The target is an HTH HARE-type domain-containing protein from the Parcubacteria group.

Target sequence: MINFDPQKLNQRLQEIKDLEKKKAEIEARLALITGLIQETDPLPKGFDYRETILKIFEDASDMDLNIDDVTKQITIKYNFRVDRKAVANRINYLTDRDKKLQRIKGKRGFYRLFEKEREQEEINEYQIKQAM

Starting nanobody binder, numbered sequentially along the chain: QVQLQESGGGLVQPGGSLRLSCAASGRSFDFYALGWFRQAPGKGREFVASINWFDGNTDYTDSVKGRFTISRDNAKNTMYLQMNNLKPEDTATYYCARARTLSDLGSPENYRHWGQGTQVTVSS

Here is the predicted structure of the unmutated complex.
Amino acid sequence: MINFDPQKLNQRLQEIKDLEKKKAEIEARLALITGLIQETDPLPKGFDYRETILKIFEDASDMDLNIDDVTKQITIKYNFRVDRKAVANRINYLTDRDKKLQRIKGKRGFYRLFEKEREQEEINEYQIKQAM
Amino acid sequence: QVQLQESGGGLVQPGGSLRLSCAASGRSFDFYALGWFRQAPGKGREFVASINWFDGNTDYTDSVKGRFTISRDNAKNTMYLQMNNLKPEDTATYYCARARTLSDLGSPENYRHWGQGTQVTVSS
């Protein structure tokens, strides 16, 4: 057996990276509790703000959510520190450019899935059934 | 979609206790808030208690503070209302409901889905 096996070194380096990721997740959760937002970590592999935010709204299709609600959901559910400004920018893109979300009249700062009144809700339910 | 089913109502003497359950089916509750309302005959639905499922924050109407406790069981997607020291004025049909917001949970217009209700009768 080779002393100082390179695979064992790589395992230790990966272990350090994993522990640093868990530490960052804990710090992000603490910031939510204390109302302080710490600096963000690099995005996890395969993470996409657009897809994640849309899924949050799709899973809560009858909810009115603000940027803080979505930021908290991402931070806790995906276990990494997320930049509130990045969340806000993506929500604005989904609302203003992509027309996937809409602002709520009379509820400043709140968003929901875009709907053409009741027809859109029925279409969304149909699409969910087809995807199953 | 989301369906809510209350249970645990019944007849109880003043000073007694009951625990109501609200079981949810369908999607996870991670993004929601839930509430308990009650309605006596001839009256509108009155807010009783709410829980923000995401952060666990709770709120109560003044007349039940210290006697009622709202709680959740994430594994069962179930909300509970523990009602202690029950009084005749607590007699009502109790409804659980799912809010469309995470704030202003005392207003019934902020709730979209309602259960069918469970009767609580506190006989004198």

Every structure and binding effect described here is a computational prediction, not a measurement.

What happens when design 1 makes the changes Ala99Leu, Thr101Arg and Asn110Trp in the binder's CDR3 loop? The original contacts are all faint: Ala99 with target Met63, Thr101 with target Met63, Asp64 and Lys107, and Asn110 with that same lysine.

Result: The calculation disfavors the design, so the parent sequence, the best so far, stays. No reliable binding pose emerges. All three side chains grow, which may crowd the target.

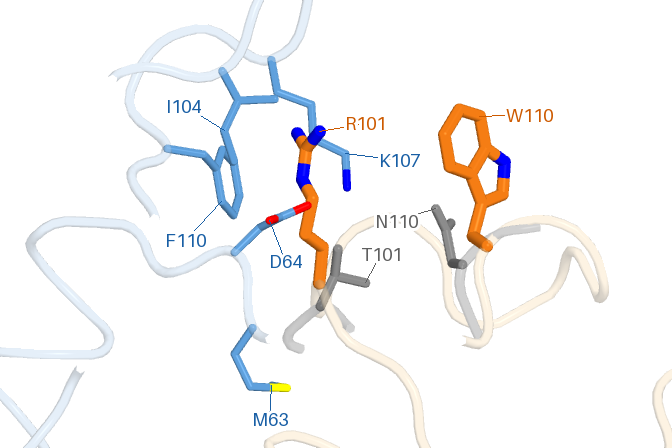
Thr101Arg and Asn110Trp overlaid on the parent pose near target Met63, Asp64 and Lys107, with old side chains gray, new ones orange and target residues blue. Throughout, dashed lines are the polar contacts of just the one model drawn; the description keeps to bonds found in a majority of the models.

How does design 2 fare with Arg27Lys, Thr101His and Asn110Lys? Binder Arg27, in CDR1, has no lasting target contact, while Thr101 and Asn110 both brush target Lys107.

Result: It is predicted to bind more weakly and is dropped. Its placement is uncertain, but histidine may be too bulky at 101, or the new Lys110 may repel target Lys107.

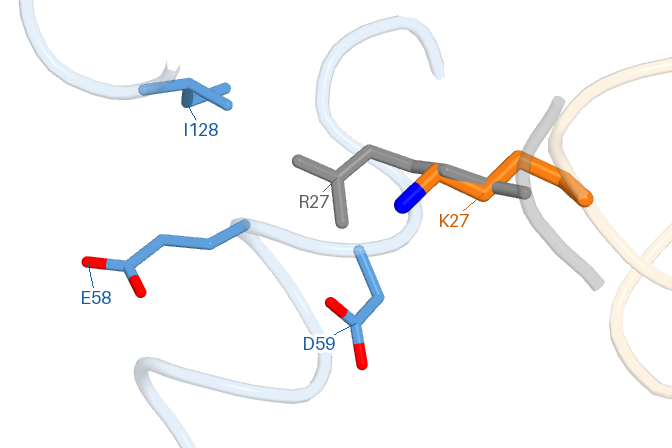
Arg27Lys overlaid on the parent pose, with target Glu58 and Asp59.

What do Phe54His, Thr101Met and Leu102Arg do in design 3? Binder Phe54, in CDR2, rests against target Gln73 and Ile76, and Leu102 against target Met63, Leu65 and Asp69.

Result: The set is disfavored, with no dependable pose, and the parent sequence stands. Although arginine could pair with target Asp69, its charge may suit the methionine and leucine poorly.

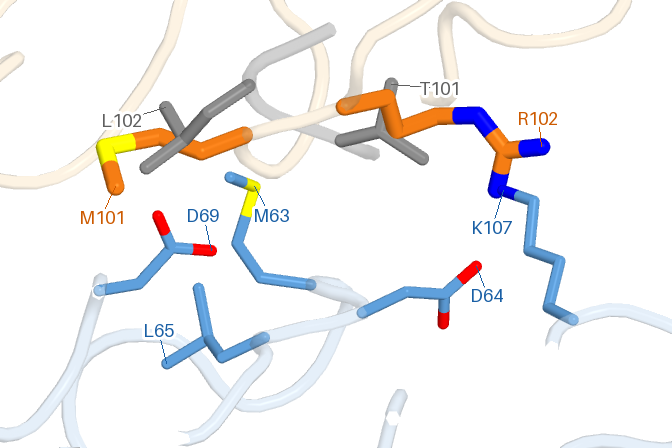
Leu102Arg and Thr101Met overlaid on the parent pose near target Met63, Leu65 and Asp69.

Design 4 combines Phe31Ile, Phe54Tyr and Asn110Ser. What follows, given that binder Phe31 leans on target Asp59, Phe54 meets target Gln73 and Ile76, and Asn110 grazes target Lys107?

Result: Predicted binding is weaker, and nothing is kept. Without a trustworthy pose, the contacts cannot explain the loss.

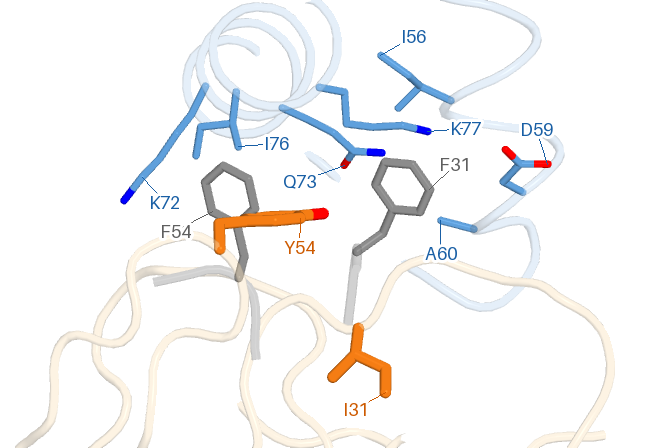
Phe31Ile and Phe54Tyr with target Asp59, Gln73 and Ile76.

Where do Ser103Tyr, Asn110Asp and Arg112Asn take design 5? Binder Ser103 and Asn110 lightly touch target Phe110 and Lys107, respectively. Binder Arg112 lies against target Asp62 and forms a salt bridge with target Glu121, but also sits near the target's own Arg112.

Result: The calculation disfavors this combination and cannot place it securely, so the parent sequence remains. Losing the long side chain against target Asp62 may contribute.

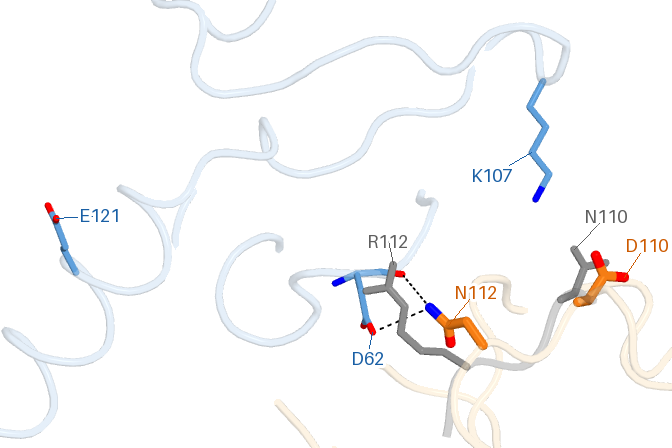
Arg112Asn and Asn110Asp with target Asp62, Lys107 and Glu121.

What about Arg27Trp, Tyr32Phe and Arg112Phe in design 6? Binder Arg27 has no regular partner, Tyr32 contacts target Ala60 and Met63, and Arg112 meets target Asp62 and Glu121.

Result: Predicted binding is about the same, and the parent sequence is retained. Binder Trp27 finds no partner, Phe32 keeps only target Met63, and Phe112 still covers target Asp62. Binder Arg100 gains a hydrogen bond to that aspartate's backbone. This bond and relief from repulsion by target Arg112 may offset the lost salt bridge.

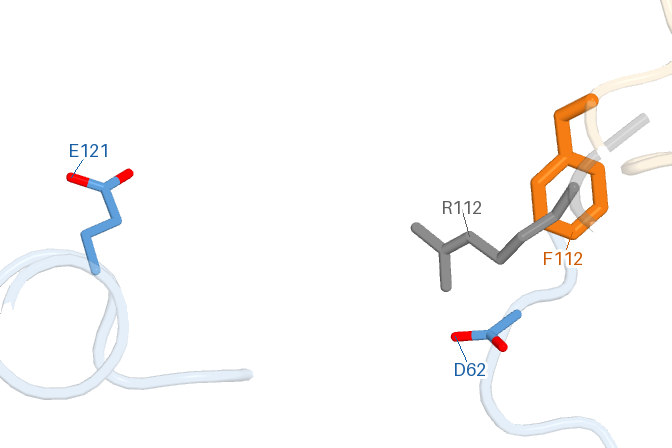
Arg112Phe with target Asp62 and Glu121.

How does design 7 respond to Asn52Asp, Phe54Tyr and Ser103Tyr? Binder Asn52, in CDR2, makes no persistent contact, Phe54 sits on target Gln73 and Ile76, and Ser103 skims target Phe110.

Result: It is predicted to bind more weakly and is set aside. No clear pose is available to show which change is responsible.

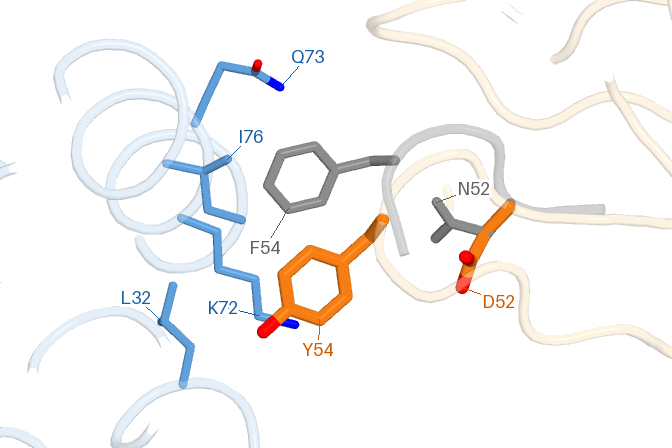
Phe54Tyr and Asn52Asp overlaid on the parent pose near target Lys72, Gln73 and Ile76.

Design 8 introduces Tyr32Glu, Arg100Ser and Thr101Lys. Binder Tyr32 lies on target Ala60 and Met63, Arg100 shares a backbone-to-backbone hydrogen bond with target Asp64, and Thr101 just reaches target Lys107. What is the effect?

Result: The design is disfavored, lacks a reliable pose and is discarded. Glutamate replaces a ring with negative charge beside an acidic target loop, a plausible cost, and lysine may repel target Lys107.

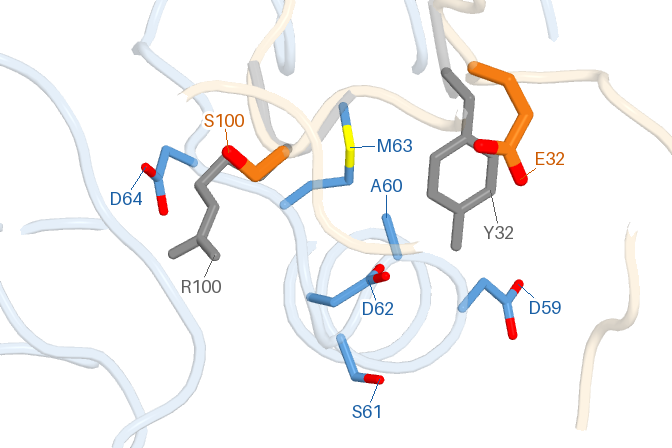
Arg100Ser and Tyr32Glu overlaid on the parent pose along target Asp59 to Asp64.

What comes of the hydrophobic changes Arg100Met, Ser103Ile and Asn110Phe in design 9? In order, the old residues bond to the backbone of target Asp64, brush target Phe110 and brush target Lys107.

Result: Weaker binding is predicted, leaving the parent sequence in place. The pose is unresolved, though three greasy side chains may be a poor match for so many charged neighbors.

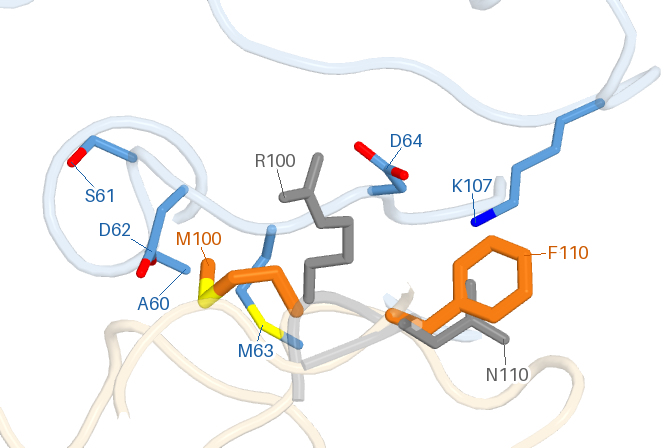
Arg100Met and Asn110Phe overlaid on the parent pose near target Asp62, Asp64 and Lys107.

Design 10 shrinks three side chains through Phe31Ser, Trp53Leu and Thr101Ser. Binder Phe31 contacts target Asp59, Trp53 in CDR2 has no stable partner, and Thr101 grazes target Met63, Asp64 and Lys107. How does it compare?

Result: It is favored by the calculation and becomes the parent sequence. The pose shifts: binder Ser31 fits against target Asp59 and Ala60, and binder Ser28 now meets Asp59 and hydrogen-bonds to it. Leu53 stays unengaged, while Ser101 adds a faint contact with target Phe110. Reduced bulk may let CDR1 settle closer, though no single change can be credited.

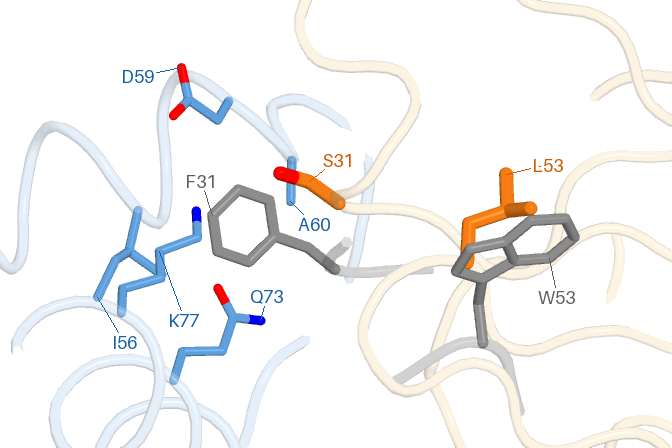
Phe31Ser and Trp53Leu with target Asp59, Ala60 and Gln73.

What do Ala99Leu, Arg100Asn and Arg112Gln bring to design 11? Binder Ala99 skims target Met63 and Arg100 bonds to the backbone of target Asp64. Binder Arg112, still near its target namesake, now hydrogen-bonds to the backbone of target Asp62.

Result: The design is strongly disfavored and goes no further. No convincing pose is found. As in design 1, leucine may not fit at 99, and the bond to target Asp62 may also be lost.

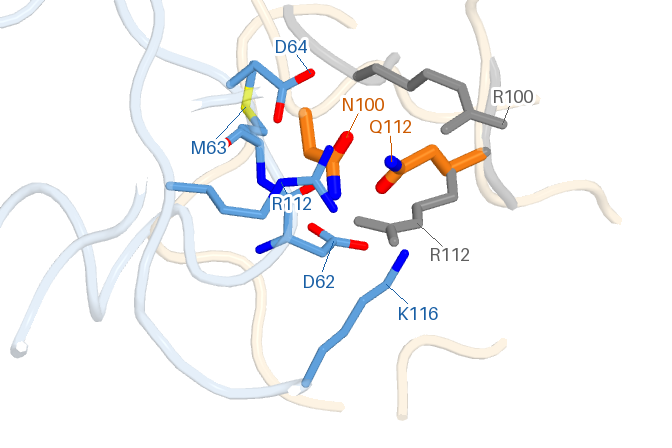
Arg112Gln and Arg100Asn overlaid on the parent pose near target Asp62, Asp64 and Arg112.

How do Phe54Tyr, Leu102Phe and Ser103Glu play out in design 12? Binder Phe54 touches target Gln73 and Ile76, Leu102 touches target Met63 and Asp69, and Ser103 now has no consistent contact.

Result: This design is predicted to bind much more tightly, and all three changes enter the parent sequence. Binder Tyr54 adds target Lys72 to its contacts, Phe102 adds target Leu65, and Tyr32 gains a hydrogen bond to the backbone of target Ser61. Binder Glu103 lies on target Phe110, although close to the like-charged Asp69. Fuller coverage of the hydrophobic patch by Phe102 is a plausible reason. Tyr54 also appears in two disfavored designs, so it does not guarantee a gain.

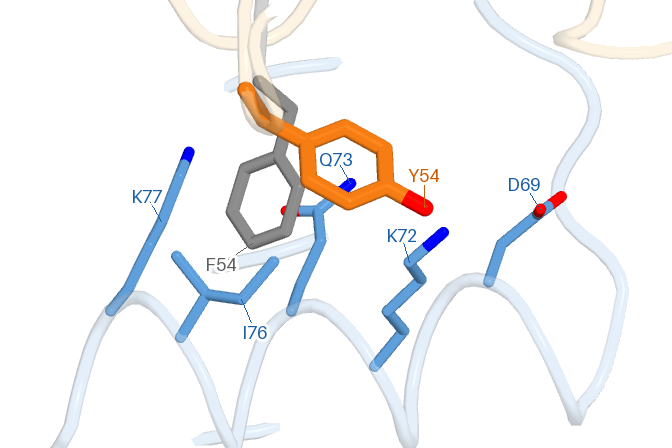
Phe54Tyr with target Lys72, Gln73 and Ile76, the old binder overlaid on the new pose.

What happens with Ser28Asp, Ala99Gly and Arg100Gly in design 13? Binder Ser28 hydrogen-bonds to target Asp59, Ala99 lightly meets target Met63, and Arg100 pairs backbones with target Asp64.

Result: Predicted binding is far weaker, with no settled pose, and the parent sequence holds. Aspartate probably repels target Asp59, and consecutive glycines may make CDR3 too flexible.

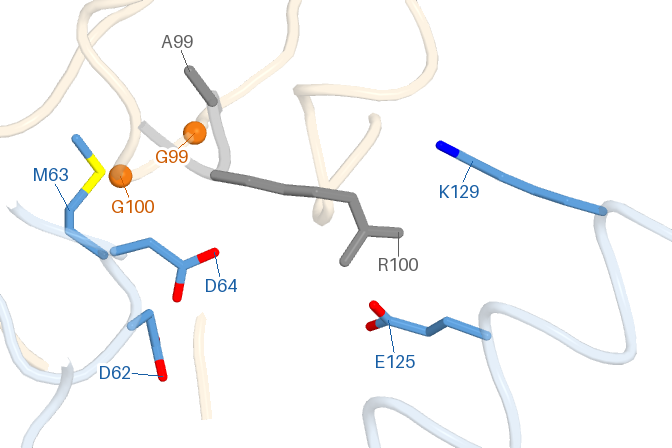
Arg100Gly and Ala99Gly overlaid on the parent pose near target Asp62, Met63 and Asp64.

Design 14 carries Leu34Met, Phe102Leu and Glu109Asp. Of the old residues, only Phe102 steadily contacts the target, at Met63, Leu65 and Asp69. Which way does the prediction go?

Result: The calculation strongly disfavors the design, which is not kept. Its pose is uncertain, but losing the ring at 102 is the likeliest cause, since the other changes remove no regular contact.

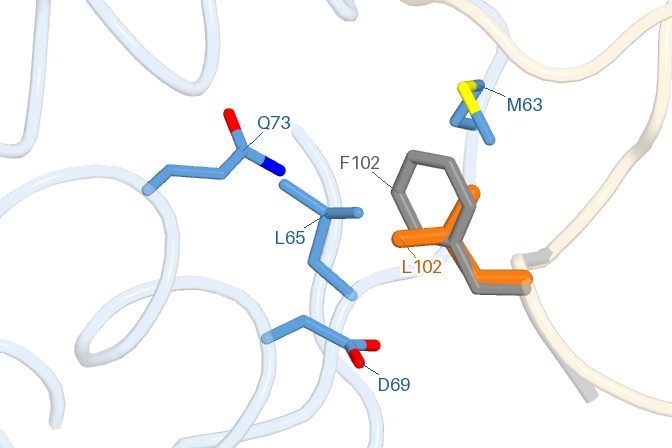
Phe102Leu with target Met63, Leu65 and Asp69.

What follows from Tyr32His, Arg100Asn and Pro108Ile in design 15? Binder Tyr32 hydrogen-bonds to the backbone of target Asp59 and Ser61 and rests on Ala60, Asp62 and Met63. Binder Arg100 pairs with target Asp64, and Pro108 has no lasting contact.

Result: Predicted binding is essentially unchanged, and the parent sequence stays. In a shifted pose, binder His32 keeps only target Met63, Ile108 remains unengaged, and Tyr54 trades target Lys72 for a hydrogen bond to the backbone of target Gln73, perhaps compensating. Asn100 preserves the bond to target Asp64, which uses no side-chain atoms.

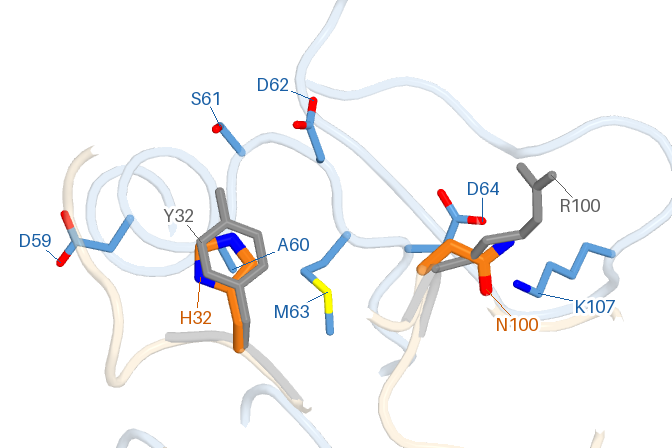
Tyr32His and Arg100Asn along target Asp59 to Asp64, the old binder overlaid on the new pose.

How does design 16 fare with Leu34Met, Asn52Ile and Glu103Tyr? Binder Leu34 and Asn52 lack regular target partners, while Glu103 rests on target Phe110 near the negative Asp69.

Result: Tighter binding is predicted, making this the new parent sequence. Binder Tyr103 keeps target Phe110 and both touches and hydrogen-bonds to target Asn66 and Asp69. Met34 and Ile52 make no steady contact, and binder Asp55 and Ser101 lose their packing against target Lys72 and Asp64, respectively. Exchanging repulsion for hydrogen bonds probably helps. Yet Tyr103 also occurs in the disfavored designs 5 and 7, so any benefit seems to depend on the surrounding sequence.

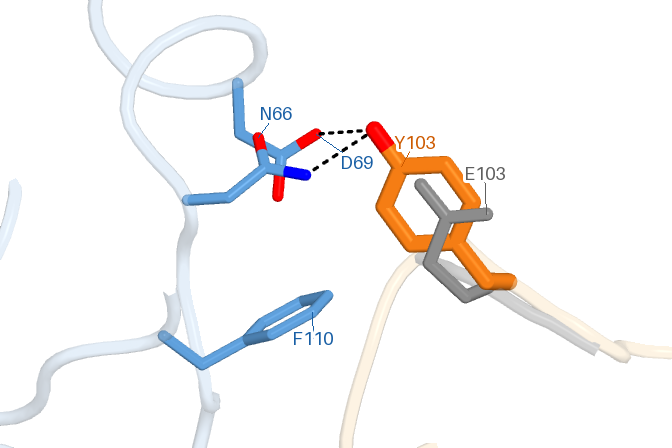
Glu103Tyr with target Asn66, Asp69 and Phe110.

What if design 17 restores three starting residues through Ser31Phe, Ser101Thr and Phe102Leu? Binder Ser31 meets target Asp59 and Ala60, Ser101 brushes target Met63, Asp64 and Lys107, and Phe102 covers target Met63, Leu65 and Asp69.

Result: It is predicted to bind much more weakly, has no dependable pose and is dropped. Like design 14, it points to the ring at 102, although added bulk at 31 and 101 may share the blame.

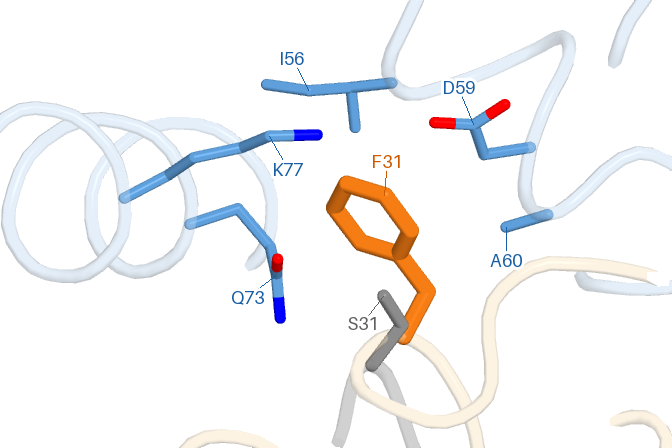
Ser31Phe with target Ile56, Asp59 and Ala60.

The best overall is design 16, which has a confidently modelled interface and is predicted to bind much more tightly than the start. It carries Phe31Ser, Leu34Met, Asn52Ile, Trp53Leu, Phe54Tyr, Thr101Ser, Leu102Phe and Ser103Tyr.

Final sequence: QVQLQESGGGLVQPGGSLRLSCAASGRSFDSYAMGWFRQAPGKGREFVASIILYDGNTDYTDSVKGRFTISRDNAKNTMYLQMNNLKPEDTATYYCARARSFYDLGSPENYRHWGQGTQVTVSS

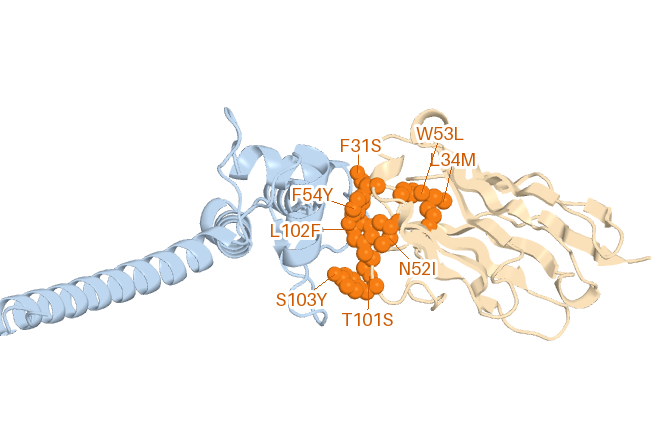
The final complex, with the target pale blue, the binder pale orange and side chains that differ from the start as orange spheres.

What does this target want from a binder? Because the changes come in groups, each preference is an inference. The predictions favor three aromatic binder residues together: Phe102 on target Met63 and Leu65, Tyr103 hydrogen-bonding to target Asn66 and Asp69, and Tyr54 against the target helix at Lys72, Gln73 and Ile76. Beside them, binder Asp55 forms a salt bridge with target Lys72.

Along the target's acidic stretch from Asp59 to Asp64, the predictions favor small polar serines at binder positions 28 and 31 and a ring at 32, where tyrosine bonds to the target backbone, though phenylalanine and histidine appear tolerated. Binder Arg98 supplies a positive partner for target Asp62, binder His113 rests on that same aspartate, and the backbone at binder position 100 pairs with target Asp64.

The calculation disfavors designs that replace binder Ala99, enlarge residue 101, put acidic side chains at 28 or 32, or give up the ring at 102.